# Fitting a minibinder to a helical surface of a YCII-related protein

The surface covered by the binder lay on two helices and the adjoining loops of a YCII-related domain-containing protein from Lactococcus lactis. It mixed nonpolar patches, formed by leucine, alanine and the rings of tyrosines, with polar and charged groups from serine, lysine and glutamate. The binder was a helical miniprotein of 82 residues. All structures and effects on binding described here were computed, and none was measured.

Target sequence: MFLVEINIKETELNKLTETEATMMLEQHRKWFNNYAEKGTFLLVGPFKNSGMSGMIISKNDNIELLQAIISEDVYYPNLAEYSIREFSANIISDKLKNYKGE

Starting binder: NPAENLTPEQRRERARREAAELLERMKGNPVLAKILAAAKSPDPAVRERGLRTSAGLFNALGDPDGPDVSFEEFVELFEELQ

Predicted structure:
């Protein structure tokens, strides 16, 4: 599995008009919601108390496919930084869905 | 749902349309355009890698309730669209 961390560049966002920033955020949300609905992204959420950053857990075991998926995000490549770390999901609790939004 | 009861021919036509839309969208993204170029490579190893990544992307963007296409079916669609 992959852990993707997304850190949006505040200095680059501050160059946008309010309308542009709102449209890009909407497109960013549509991008990760589409892959979450398909089951490619298994967990998506912002880091609390760390503005303009978040994480994705991806089921994809093909790094090239994940990089292609990331390239479709409206913030790629100039408005965000993306880090990818592969990990083994040794334990997944059956209760994970109970904590949606927490 | 009657709208979801497609014949095999209708499913193939939908998949062809969706593949054509994907390939056109890939041309407008520099990272995806390199994958598309790899899928057209005369080098068999490079071509297979590009085709497998493209097929993966096609299935990852497909209808969440629809079946994935096989790699072989995607290659057929890709070749038909050339």
């Amino acid at each position: 599995m992959f852990l993707v961390e997304i850190n949006i560049k505040e200095t680059e966002l501050n160059k946008l008009t309010e309308t542009e920033a709102t449209m890009m955020l909407e497109q960013h949300r549509k991008w990760f919601n589409n892959y979450a609905e398909k089951g490619t992204f298994l967990l998506v959420g912002p880091f609390k108390n760390s503005g303009m950053s978040g994480m994705i857990i991806s089921k994809n075991d093909n790094i090239e496919l994940l990089q292609a998926i990331i390239s479709e995000d409206v913030y790629y490549p100039n408005l965000a930084e993306y880090s990818i770390r592969e990990f083994s999901a040794n334990i997944i609790s059956d209760k994970l869905k109970n904590y949606k939004g927490e | 749902n009657p709208a979801e009861n497609l014949t095999p021919e209708q499913r193939r036509e939908r998949a062809r349309r969706e593949a054509a839309e994907l390939l056109e969208r890939m041309k407008g993204n520099p990272v995806l355009a390199k994958i598309l170029a790899a899928a057209k490579s005369p080098d068999p190893a490079v071509r297979e890698r590009g085709l497998r990544t493209s097929a993966g992307l096609f299935n990852a963007l497909g209808d969440p309730d629809g079946p994935d296409v096989s790699f072989e079916e995607f290659v057929e669609l890709f070749e038909e669209l050339q």

In the starting model, binder R25, N29, V31 and L32 met the target around A68, S71, E72 and Y76. Binder R49 and L57, on the third helix, faced target E64 and L65, while the end of that helix and the following loop covered target Y35 and K38. Each variant was made from the best design so far, called the incumbent, and compared with it.

## The binder's first two helices and flanking loops

The first variant combined three loop edits, N29Y, G62L and P64A, and came out far behind in the prediction. Binder N29 had hydrogen-bonded to both the backbone and the side chain of target S71, while P64 had rested against target K38 and G62 had grazed it. The variant could not be placed reliably on the target, so its contacts were unknown. Tyrosine may have been unable to copy the short amide's hydrogen bonds, but replacing glycine or proline can also reshape a loop, and no edit could be singled out.

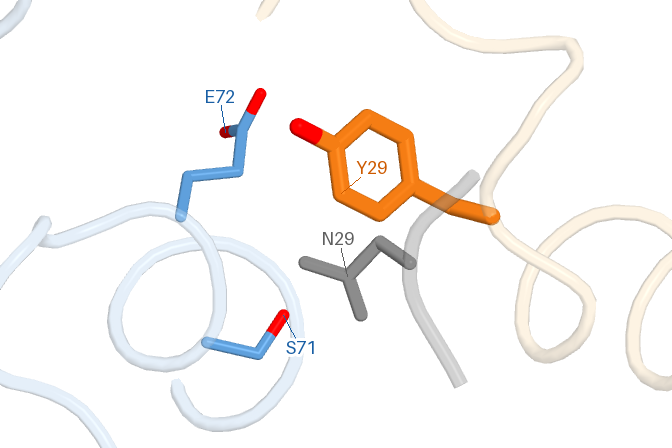
N29Y near target S71 and E72, with the variant overlaid on the earlier design's pose (old side chain gray, new side chain orange, target residues blue). The close-ups each come from a single predicted structure, whose polar contacts are dashed; the discussion ignores those that don't recur across predictions.

A38M, in the binder's second helix, was computed to be unfavorable. The alanine had made no lasting contact with the target, and the longer methionine only brushed target E64. So small a change in contacts did not explain the loss, and the starting design remained the incumbent.

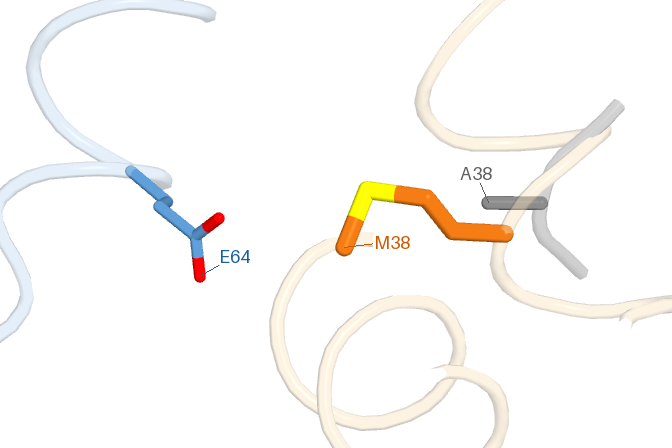
The binder edit A38M beside target E64.

With R25W, in the first helix, the modelled interface deteriorated sharply. The arginine had formed a salt bridge with target E72, whereas the tryptophan variant had no dependable docked arrangement. Exchanging a flexible, positive side chain for a rigid, neutral ring system plausibly suited this acidic spot poorly. The binder kept R25.

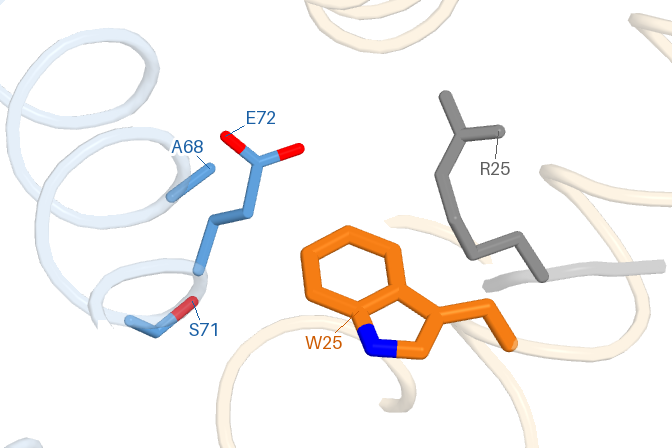
R25W with target A68, S71 and E72.

## The third helix and the loop over target Y35 and K38

Together, R52K, L61R and G66F put the design far ahead in the prediction. Binder position 52, in the third helix, had no steady contact with the target as either arginine or lysine. In the loop, L61 had lain against target Y35, and R61 preserved that packing while adding a salt bridge to target E72. Arginine can do both because its charged tip sits on a hydrocarbon stalk.

Farther along the loop, binder G66 had only skimmed target K38, whereas F66 made a backbone hydrogen bond to it. Binder G62 gained a backbone hydrogen bond to target N34, and P64 stopped packing against K38. The loop seemed to have settled differently, although the gain could not be assigned to any single edit. All three were carried into the new incumbent.

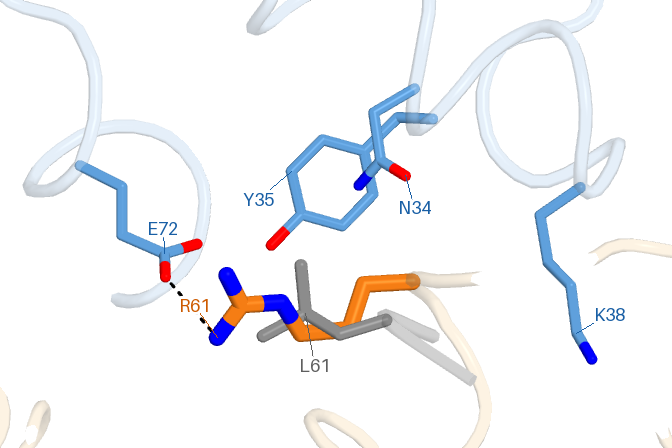
L61R among target N34, Y35, K38 and E72.

The third-helix edit L57R was computed to be strongly unfavorable. Binder L57 had nestled against target L65, and with arginine there, no trustworthy placement emerged. A charge was probably costly in this nonpolar contact, where it would have had to give up surrounding water. The leucine stayed.

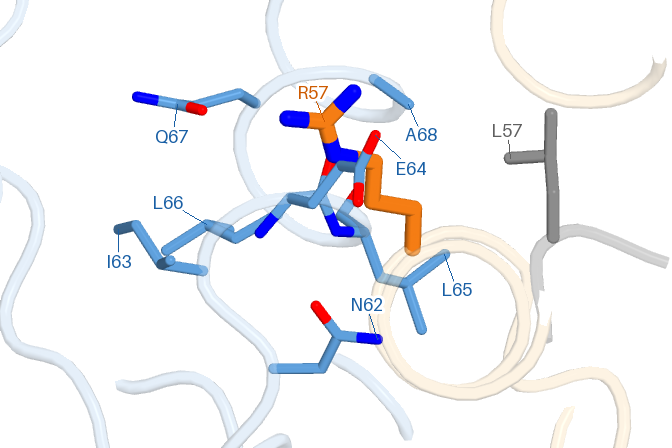
L57R overlaid on the earlier design's pose, alongside target residues N62 through A68.

## Side chains around target A68 and E72

L32F, in the second helix, left the design far behind in the prediction and was dropped. Like the leucine, the phenylalanine packed against target A68 and E72. Packing even appeared elsewhere, with binder V31 against target A68, T53 against L65 and R61 against E72, although binder G62 lost its backbone hydrogen bond to target N34. These contacts did not readily account for so large a decline. One possibility was that a broad ring covered the glutamate without offering it a polar partner.

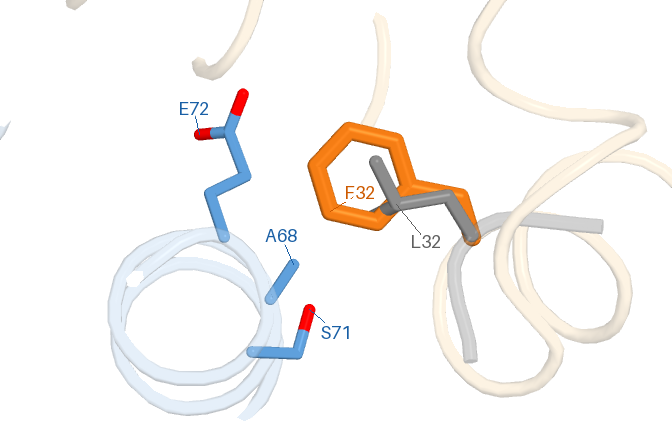
L32F facing target A68, S71 and E72.

The modelled interface deteriorated greatly with the loop edit R61K. The incumbent's arginine had lain on target Y35 and paired with target E72, but the lysine variant found no convincing position on the target. Lysine keeps the positive charge while lacking arginine's reach and flat, hydrogen-bonding tip. Charge alone therefore seemed insufficient, though the exact cause remained unclear, and R61 was retained.

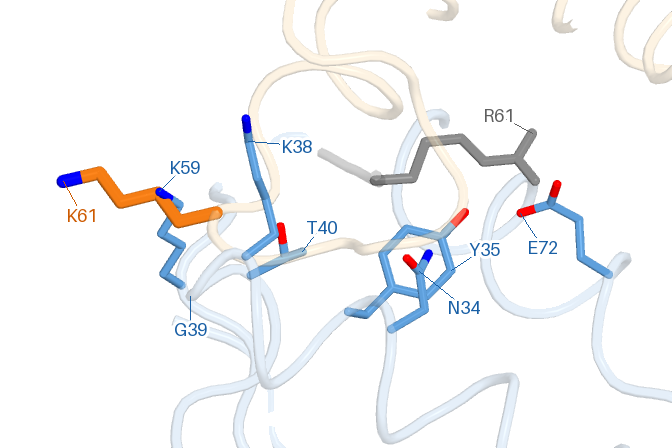
R61K superimposed on the earlier design's pose, with target residues including Y35, K38 and E72.

L32Q, back in the second helix, was computed to be favorable. Where leucine had simply leaned on target A68 and E72, glutamine kept the packing on A68 and hydrogen-bonded to its backbone and to E72. An amide of roughly leucine's size appeared to suit a patch that presented oxygen atoms beside a methyl group. Binder T53 also gained a hydrogen bond to target N62 and packing against L65. The bond from binder G62 to target N34 disappeared, as it had with L32F, so that loss alone was unlikely to explain the phenylalanine result. Q32 joined the incumbent.

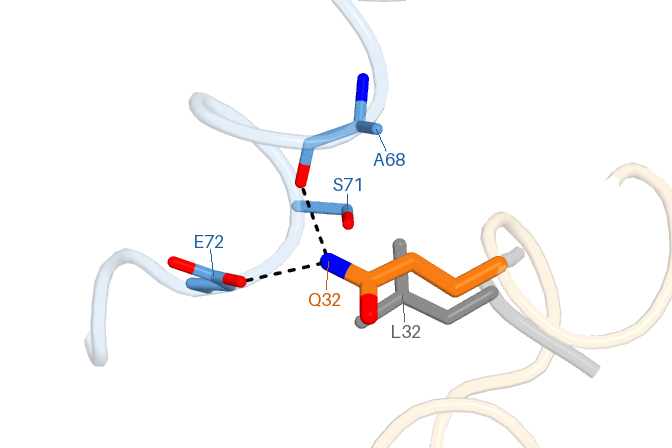
L32Q next to target A68, S71 and E72.

Trimming the loop arginine with R61A left the prediction about level. Alanine still touched the side of target Y35, but the salt bridge to target E72 was gone. That bridge was apparently dispensable in this incumbent, perhaps because binder Q32 now supplied E72 with a polar partner. R61K had been tried before Q32 was present, so the two results were not directly comparable. With no clear gain, the incumbent kept R61.

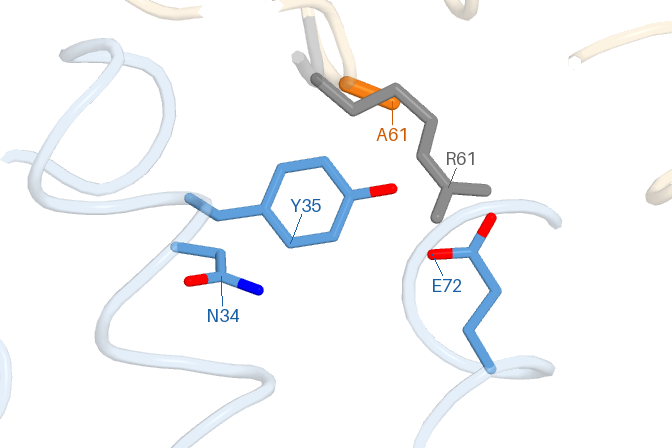
R61A with target N34, Y35 and E72.

## The target helix from L65 to E72 and its neighbors

G56K, in the third helix, came out behind in the prediction. The glycine had scarcely reached target L65, while the lysine packed against it and formed a salt bridge with target D61. Elsewhere, binder P64 gained packing on target E37, and binder A60 lost its packing on target T40. Accommodating the long side chain may have shifted the helix end enough to outweigh the new contacts. The edit was not kept.

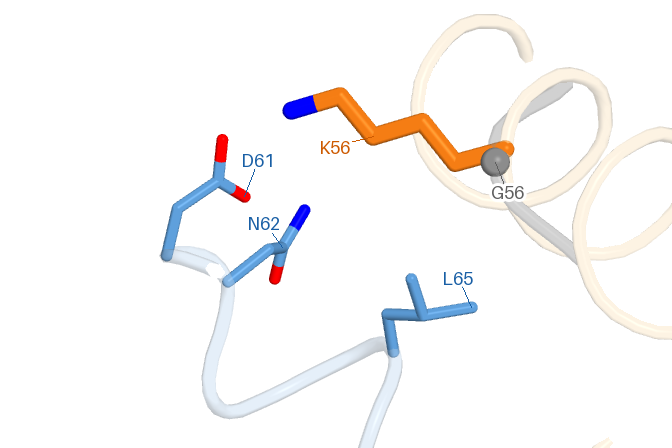
G56K beside target D61, N62 and L65.

When N29Q, G56A and R61L were combined, the modelled interface deteriorated severely. In the incumbent, binder N29 had hydrogen-bonded to target S71, G56 had grazed target L65, and R61 had engaged target Y35 and E72. The variant's placement was too uncertain to show what replaced these contacts. Since alanine had been tolerated at 61, losing the salt bridge seemed an incomplete explanation. A longer amide at 29 or crowding at 56 might have contributed, but neither was isolated, and all three edits were discarded.

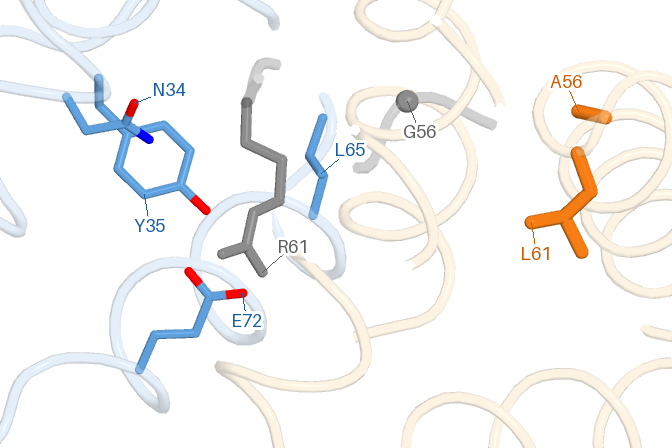
R61L and G56A overlaid on the earlier design's pose, near target N34, Y35, L65 and E72.

A variant carrying L57W, A60E and D68I fell far behind in the prediction. On the third helix, binder L57 had contacted target L65, and A60 had sat against target T40 with a backbone hydrogen bond to it. In the loop, binder D68 had formed a salt bridge with target K38. No reliable complex was obtained after the edits. Bulk at 57, a charge at 60 and the removal of K38's acidic partner were all plausible causes, and the incumbent stood.

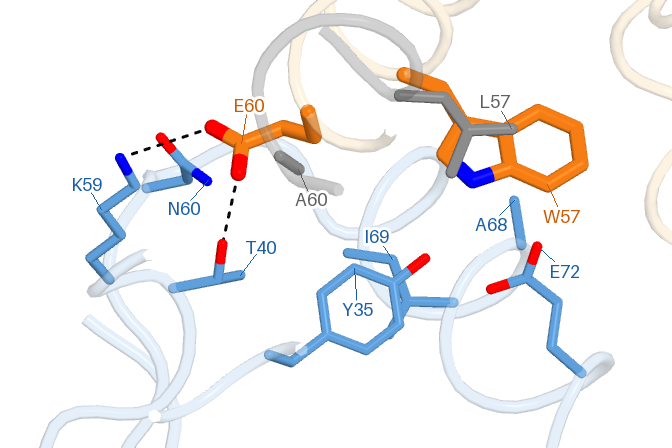
A60E and L57W with target residues including Y35, T40, A68 and I69.

Q32W, in the second helix, was computed to be unfavorable. Tryptophan retained the glutamine's packing on target A68 and its hydrogen bond to that residue's backbone, and added a hydrogen bond to target S71. However, it packed against target E72 where glutamine had hydrogen-bonded to it. Farther away, binder A60 lost its hold on target T40, and binder F66 lost its backbone bond to target K38. The large ring may have fitted locally at the expense of the other end of the interface, so Q32 remained.

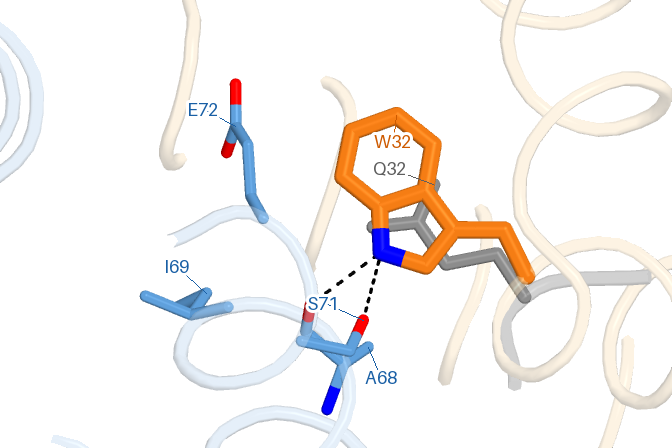
Q32W among target A68, I69, S71 and E72.

## From target E64 across to T40

A38M, now made in the second helix of the incumbent carrying L32Q, R52K, L61R and G66F, came out ahead in the prediction and was carried forward. As before, alanine had no steady target contact and methionine made only glancing contact with target E64. Binder T53 lost a hydrogen bond to E64 as well. The contacts did not explain the gain, but the reversal showed that an edit's computed effect could depend on the rest of the sequence.

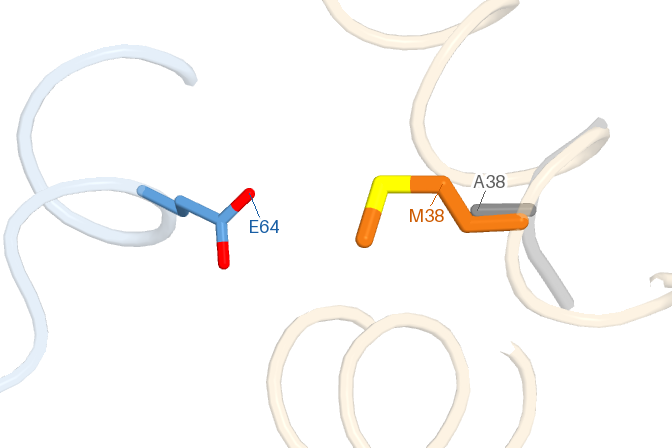
A38M shown with target E64.

The combination of T53H, A60L and R61V proved highly unfavorable in the computation. Binder T53 had hydrogen-bonded to target N62 and packed against E64 and L65. Binder A60 had fitted against target Y35 and T40, with a backbone bond to the latter, and R61 had spanned target Y35 and E72. The variant could not be docked with confidence. Larger side chains at 53 and 60 may have held the third helix away from the target, although their effects could not be separated from the valine's. None was adopted.

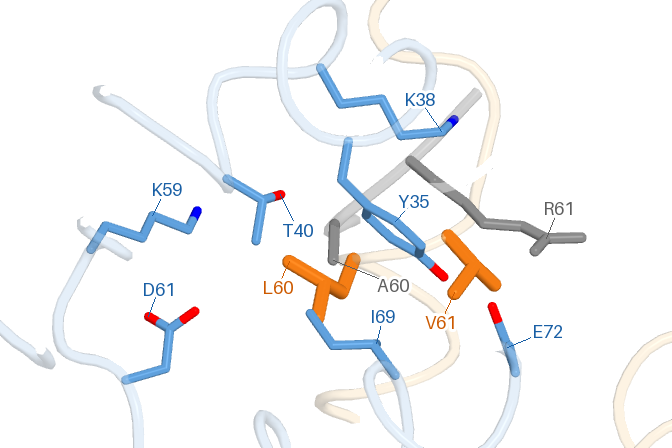
A60L and R61V near target residues including Y35, K38, T40 and E72.

With L57M, A60T and F66D, the modelled interface deteriorated substantially. Binder M57 kept the leucine's contact with target L65 and also reached target A68. Binder T60 made a backbone hydrogen bond to target K38 in place of alanine's contacts with Y35 and T40, while D66 lost the backbone bond to K38 and made no steady contact. Unedited residues were affected too: binder R61 left target Y35 and E72, and binder D63 lost its backbone bond to K38. This suggested that the loop had been displaced, though by which edit was unknown. The incumbent was unchanged.

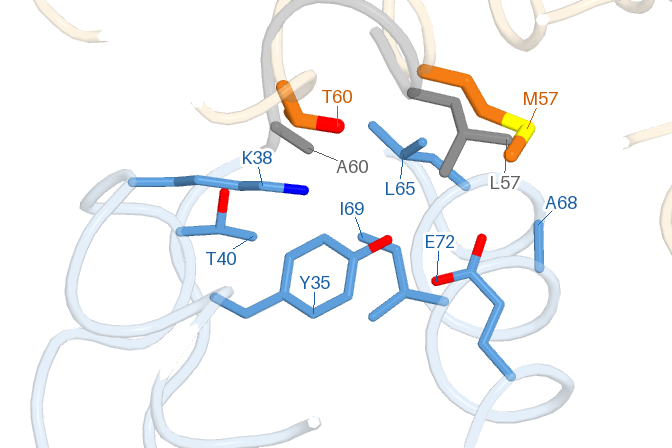
A60T and L57M with target residues including Y35, K38, T40, L65 and A68.

## The whole interface

The best design overall carried L32Q, A38M, R52K, L61R and G66F. It came out far ahead of the starting binder in the prediction, and its interface was modelled with confidence.

Final binder: NPAENLTPEQRRERARREAAELLERMKGNPVQAKILAMAKSPDPAVRERGLKTSAGLFNARGDPDFPDVSFEEFVELFEELQ

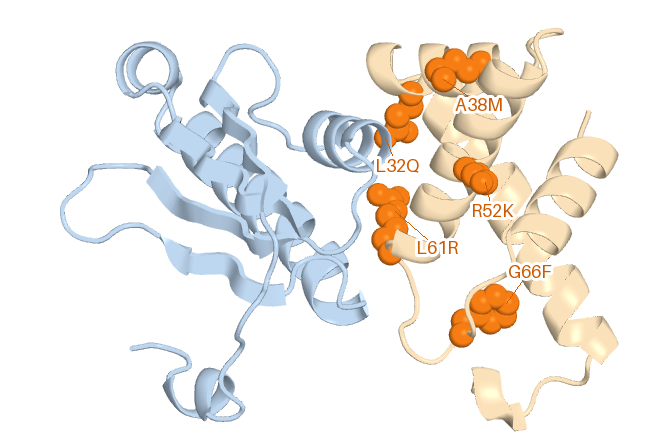
The final complex, with the target pale blue, the binder pale orange and side chains that differ from the start as orange spheres.

Along the target helix bearing E72, the predictions favored a mix of polar and nonpolar partners. Binder N29 hydrogen-bonded to target S71, V31 rested on target S71 and Y76, and glutamine at 32 suited target A68 and E72 better than leucine or tryptophan. On the binder's third helix, the favored design placed positive R49 opposite target E64, a compact hydroxyl-bearing T53 beside target N62, nonpolar L57 on target L65, and a small A60 against target Y35 and T40. Its loop held target K38 through backbone hydrogen bonds from binder D63 and F66 and a salt bridge from acidic D68. At binder position 61, arginine and alanine served about equally against target Y35 once Q32 was present.

The predictions disfavored tryptophan at binder position 25, aromatic rings at 32, lysine at 56, arginine at 57 and, at least alongside L32, lysine at 61. Enlarging residues 29, 53 or 60 also looked risky, although that evidence came only from combined edits. Overall, they favored closely fitting side chains and polar partners for the target's polar groups, and extra contacts alone did not ensure better predicted binding.